# Side-chain swaps in a minibinder against a PepSY domain-containing protein

The target was a PepSY domain-containing protein from Chloroflexota.

Target sequence: MTDELVSKVSRQVTKTFPEMRGVRPTVKRETGGDDDPRYLLTYKGKADLPGGKTLSRIVRVVADDRGRIIRISTSR

Starting binder sequence: NAALEIEQDGETLHIRFPASERRLYERAAREVKRRVPGRPLPMRIVRRGDTATIIVENVPDAVAQRFYAAMFAAQ

Here is the predicted structure of the unmutated complex.
Amino acid sequence: MTDELVSKVSRQVTKTFPEMRGVRPTVKRETGGDDDPRYLLTYKGKADLPGGKTLSRIVRVVADDRGRIIRISTSR
Amino acid sequence: NAALEIEQDGETLHIRFPASERRLYERAAREVKRRVPGRPLPMRIVRRGDTATIIVENVPDAVAQRFYAAMFAAQ
């Protein structure tokens, strides 16, 4: 997956999750068919909470080799 | 362990979330109504235990992006 494709996905992610701006994801090829490769991008960012606390937030995105988002999930 | 997940399969969206999250159901219902002038998108909900899945059909990629933005919006 190229840096251009990572940037394309990251712009879309940042629109949905502003706290992920400037966060560089880890990228891993997801197990799947050779004809339709999928990539897992994992964004680890921090969200501000009331009381001055920060919470680590993880956004996982599955994208194809054209930078199109197939799946988005969050853990807490 | 994901709190909210959206998966696209062709033109079908699967929106999965904890069944206790009424706000997420309401967000999905609003986006269905906003879709195409004239009629809402076909929508159904399935519950299995603590998990709800909303299935929305006839969702092109551009419309799916609106669902991502609406469903994951911060409060």

Every structure and every effect on binding was computed by a predictive model, and none was measured.

## 1. Q8R and F72W

The mutant carrying Q8R and F72W scored below the starting design. Binder Q8, on the first strand, had made a backbone hydrogen bond to target I70, while binder F72, on the second helix, had nestled against target T16, F17, I72 and T74. The mutant could not be placed reliably. Tryptophan may have been too bulky, but the effects of the two swaps could not be separated.

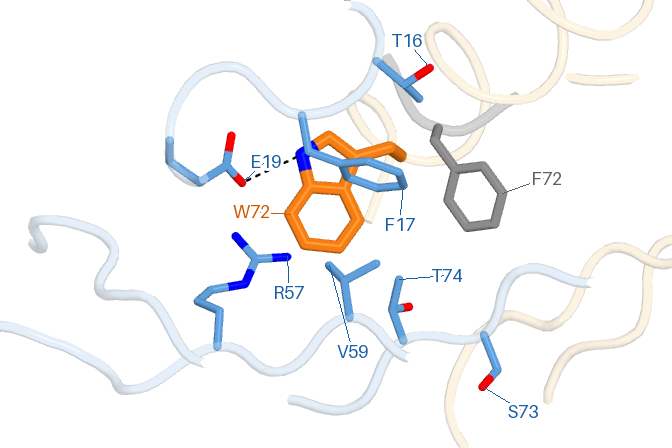
F72W near target T16, F17 and T74, with the old side chain gray, the new one orange and target residues blue. These views use one predicted model apiece and draw its polar contacts as dashes; the text counts only contacts that most of the models share.

## 2. A3V and Y68R

A3V with Y68R was favored by the calculation and became the working design. Binder V3 kept alanine's backbone hydrogen bond to target T74 and added contact with target R76. On the second helix, binder R68 lay against target I69 and I72 as tyrosine had, though without its hydrogen bond to the I69 backbone. Arginine's long aliphatic stem could plausibly stand in for the ring.

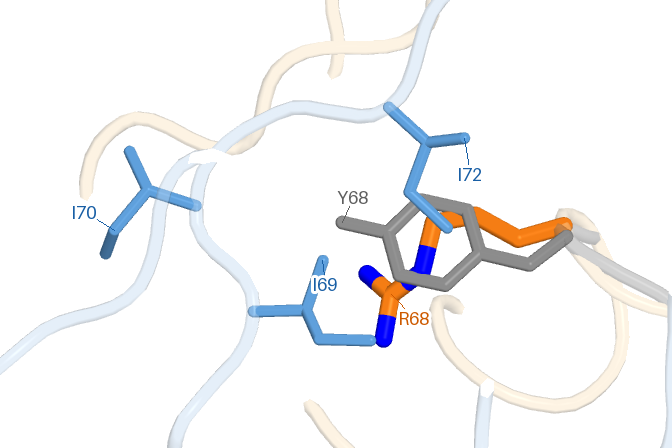
Y68R beside target I69, I70 and I72.

## 3. L4T and I6W

Swapping in L4T and I6W weakened predicted binding. Both strand positions kept their backbone hydrogen bonds, and binder W6 gained packing against target I69 and I72. However, binder V3 lost its hold on target T74 and R76, and binder E5 left target S73, suggesting that the strand had shifted.

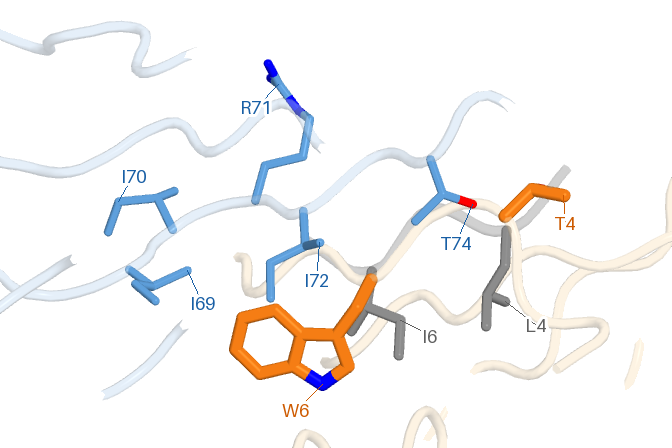
I6W and L4T opposite target I69, I72 and T74.

## 4. Q8L and F72D

The Q8L and F72D mutant was far inferior by the score. No dependable binding arrangement emerged. A charged aspartate would be costly to bury where the binder's phenylalanine had met target F17 and I72, although Q8L may also have contributed.

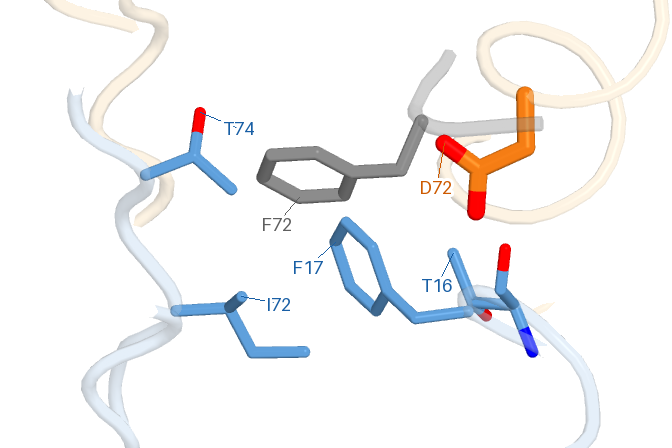
F72D laid onto the working design's pose, near target T16, F17, I72 and T74.

## 5. I6Y and G10Y

The calculation disfavored I6Y with G10Y. Binder Y6 kept the backbone bond to target I72 and leaned on that residue, while binder Y10, in a loop, only grazed target R68. Binder E7 lost its packing and salt bridge with target R71, a loss that may have outweighed the added contact.

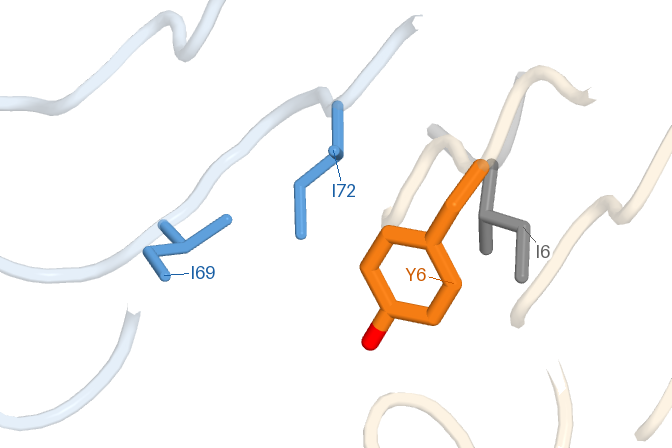
I6Y next to target I69 and I72.

## 6. L4D and E21D

With L4D and E21D, the binder scored below the working design. Binder D4 kept the backbone bond to target T74, and loop position 21 had no lasting target contact before or after. Binder V3 lost its contacts with target T74 and R76, and binder E5 its salt bridge to target R71. Aspartate is a poor strand former and may have loosened this stretch.

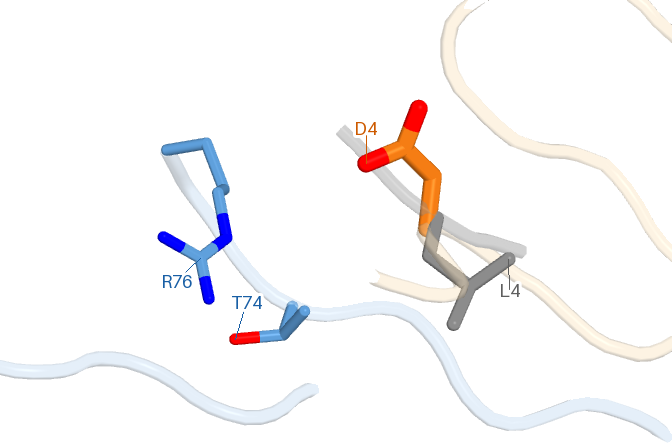
L4D near target T74 and R76.

## 7. Q8R and M71L

Predicted binding was stronger with Q8R and M71L, and both were carried forward. Binder R8 kept the backbone bond to target I70, and helix position 71 made no persistent target contact with either side chain. Elsewhere, binder Q65 gained a hydrogen bond to target T16 and binder F72 reached target S73, while binder V3 lost its bond to target T74 and its packing against R76. The helix may have settled more snugly, though neither swap could be credited alone.

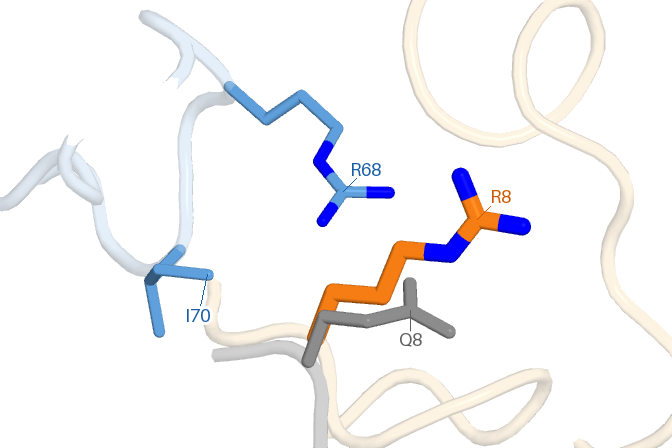
Q8R beside target R68 and I70.

## 8. V3R and E7I

V3R with E7I scored about level with the working design and was not kept. Binder R3 made no lasting contact where valine had brushed target T74 and S75. Binder I7 still rested on target R71 but could not form a salt bridge. Binder R8 gained packing against target I70 and binder L4 lost its backbone bond to target T74, so gains and losses may have cancelled.

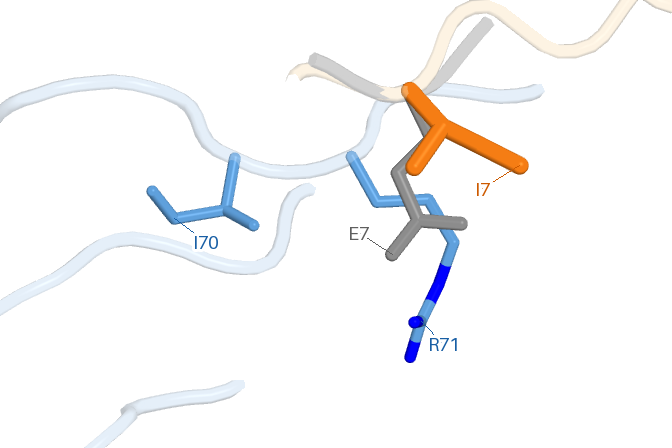
E7I beside target I70 and R71.

## 9. E5W and E7T

Together, E5W and E7T were strongly disfavored by the calculation. Both binder glutamates had formed salt bridges with target R71, and E5 had also touched target S73. The mutant's position on the target was uncertain. Removing both acidic partners of R71 was a plausible cause, as was the bulk of tryptophan.

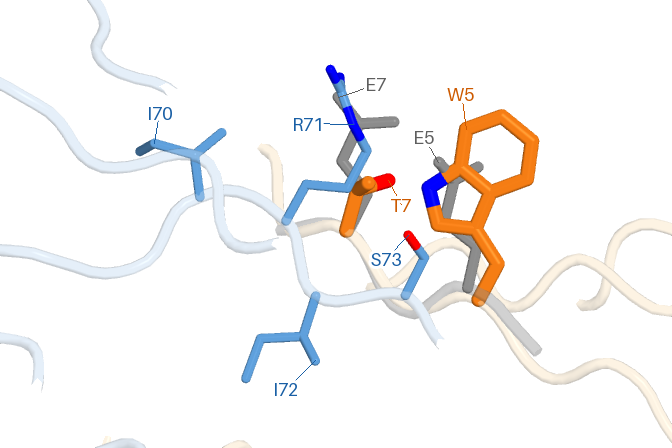
E5W and E7T laid onto the working design's pose, near target R71 and S73.

## 10. E7R and Q65F

The mutant with E7R and Q65F scored far below the working design. Binder R7 still lay against target R71, but like charges replaced the salt bridge. Binder F65 touched target K15 in place of glutamine's hydrogen bond to target T16. Either lost polar pairing could have mattered, and a restored backbone bond from binder V3 to target T74 did not compensate.

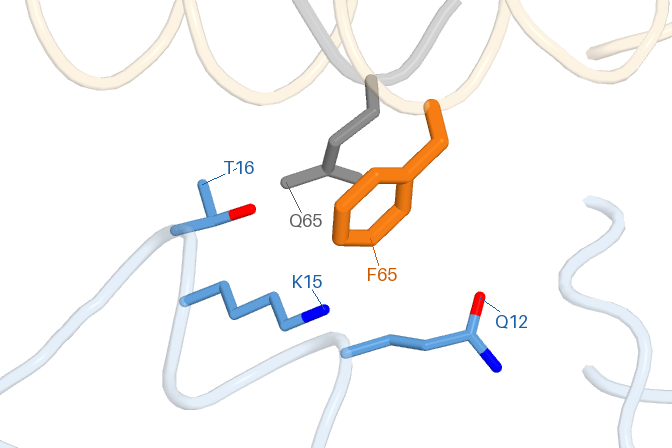
Q65F near target Q12, K15 and T16.

## 11. I6Y and Q75D

I6Y with Q75D made predicted binding much weaker. Binder Y6 again added packing against target I72, while the binder's terminal residue lost its light contact with target R57, T74 and R76. Binder R8 gained packing against target I70, but binder Q65 lost its bond to target T16, and binder F72 left target S73. The larger ring at position 6 may have nudged the helix aside.

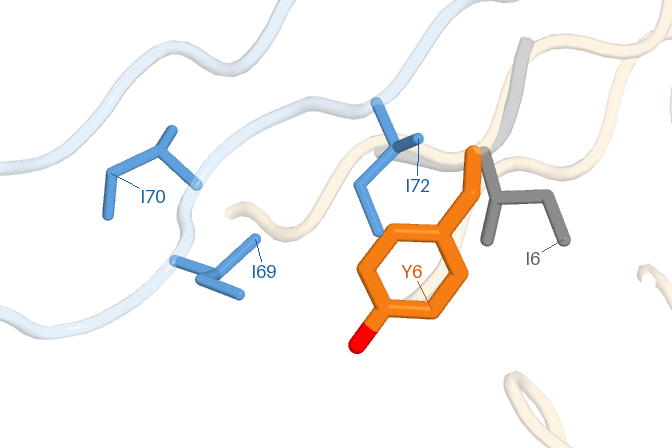
I6Y beside target I69, I70 and I72.

## 12. A2Y and F72Q

By the score, A2Y with F72Q was far inferior. Binder A2 had made a backbone bond to target R76, and binder F72 had bridged target T16 and F17 to the target strand at I72, S73 and T74. The modelled complex was too uncertain to read. Polar glutamine probably replaced the ring poorly, though A2Y was not tested alone.

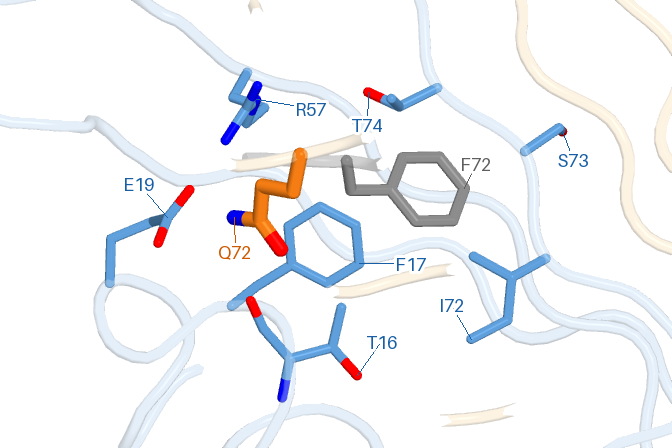
F72Q laid onto the working design's pose, among target T16, F17, I72, S73 and T74.

## 13. K33I and A69V

The K33I and A69V mutant was superior by the score and became the working design. Binder position 33, on the first helix, had no lasting target contact in either form. Binder V69 skimmed target K15 as well as T16, which alanine had already brushed. Binder Q65 gained a hydrogen bond to the backbone of target Q12, hinting at a better-seated helix, but the swapped residues' own contacts explained little.

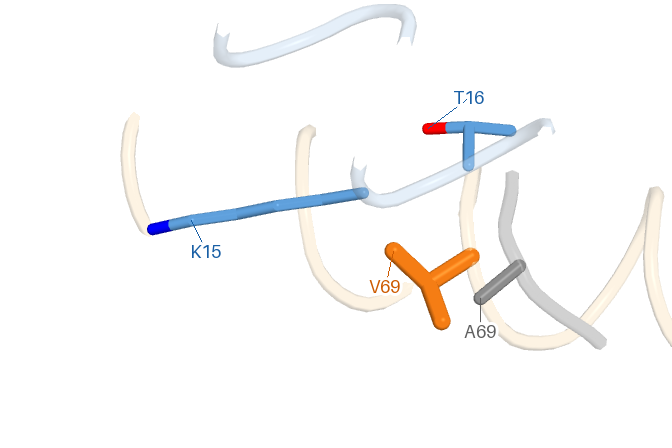
A69V near target K15 and T16.

## 14. N1L and F72L

The calculation heavily disfavored N1L with F72L. Binder position 1 stayed in faint contact with target T74, S75 and R76. Binder L72 still met target T16, F17 and I72 but fell short of S73 and T74, and binder Q65 lost its hydrogen bonds to target Q12 and T16. Hydrophobicity alone seemed insufficient at position 72.

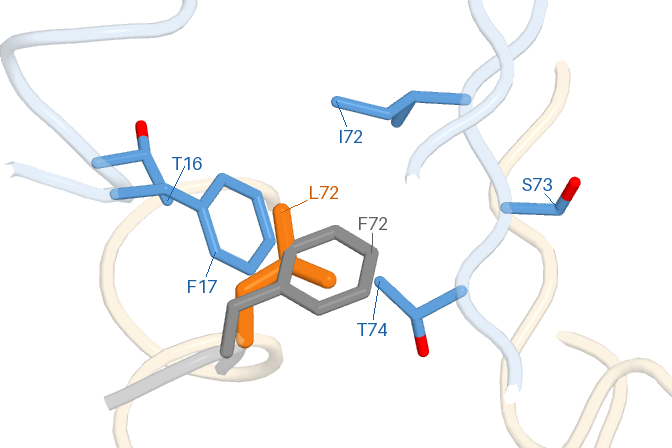
F72L among target T16, F17, I72, S73 and T74.

## 15. L4E and I6F

L4E and I6F gave much weaker predicted binding. Binder E4 lost the backbone bond to target T74, while binder F6 kept its own to target I72. Binder E5 left target S73, and binder Q65 lost its bond to target T16. Binder R68, which by then bonded to the backbone of target I69, switched to target Q12. Both strand and helix appeared disturbed.

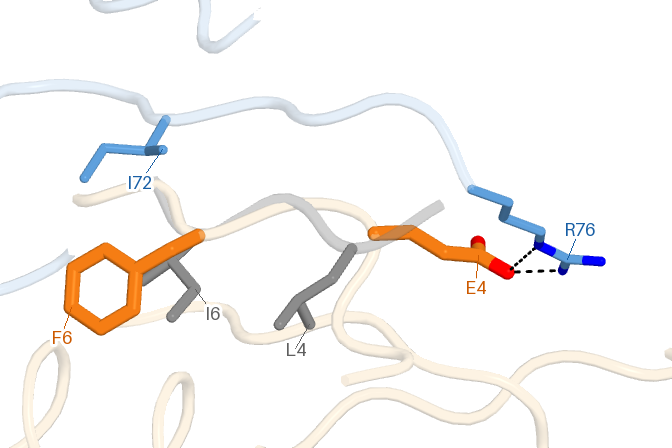
I6F and L4E near target I72 and R76.

## 16. A2Q and F72T

A2Q paired with F72T scored below the working design. Binder Q2 made firmer contact with target S73 than alanine had. Binder T72 reached only target T16 and F17, and binder Q65 lost its bond to the target Q12 backbone. Threonine was probably too short to extend to the target strand.

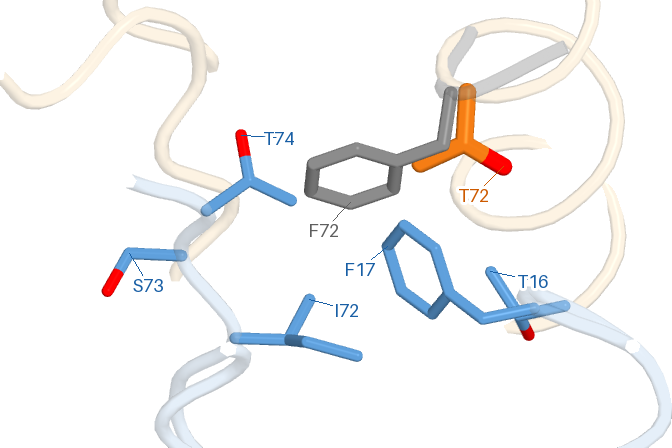
F72T among target T16, F17, I72, S73 and T74.

## The final design and what the target wants

The best design came from mutant 13 and carried A3V, Q8R, K33I, Y68R, A69V and M71L. It scored far above the start, and its interface was predicted with confidence.

Final binder sequence: NAVLEIERDGETLHIRFPASERRLYERAAREVIRRVPGRPLPMRIVRRGDTATIIVENVPDAVAQRFRVALFAAQ

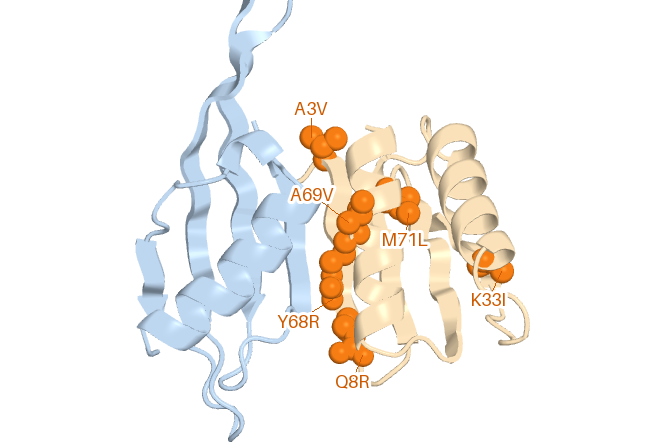
The final complex, with the target pale blue, the binder pale orange and side chains that differ from the start as orange spheres.

The predictions favored a binder strand pairing its backbone, at positions 3, 4, 6 and 8, with target T74, I72 and I70. Aliphatic L4 and I6 suited that strand: every mutant with a polar residue at 4 or an aromatic at 6 was disfavored. Binder E5 and E7 supplied acidic partners for target R71, although isoleucine at 7 was tolerated in one mutant that retained E5.

On the binder's second helix, the predictions favored phenylalanine at 72, spanning target T16, F17 and I72 to T74. Mutants with larger, smaller or polar replacements all scored lower. The favored design also had a hydrogen-bonding glutamine at 65 facing target Q12 and T16, a long arginine at 68 over target I69 and I72, and a terminal Q75 bonded to target R57 and T74.

Because swaps came in pairs, these preferences remained inferences. On that evidence, the predictions favored modest hydrophobic changes around an intact core, and argued against replacing binder F72, crowding the paired strand, or setting a positive charge against target R71.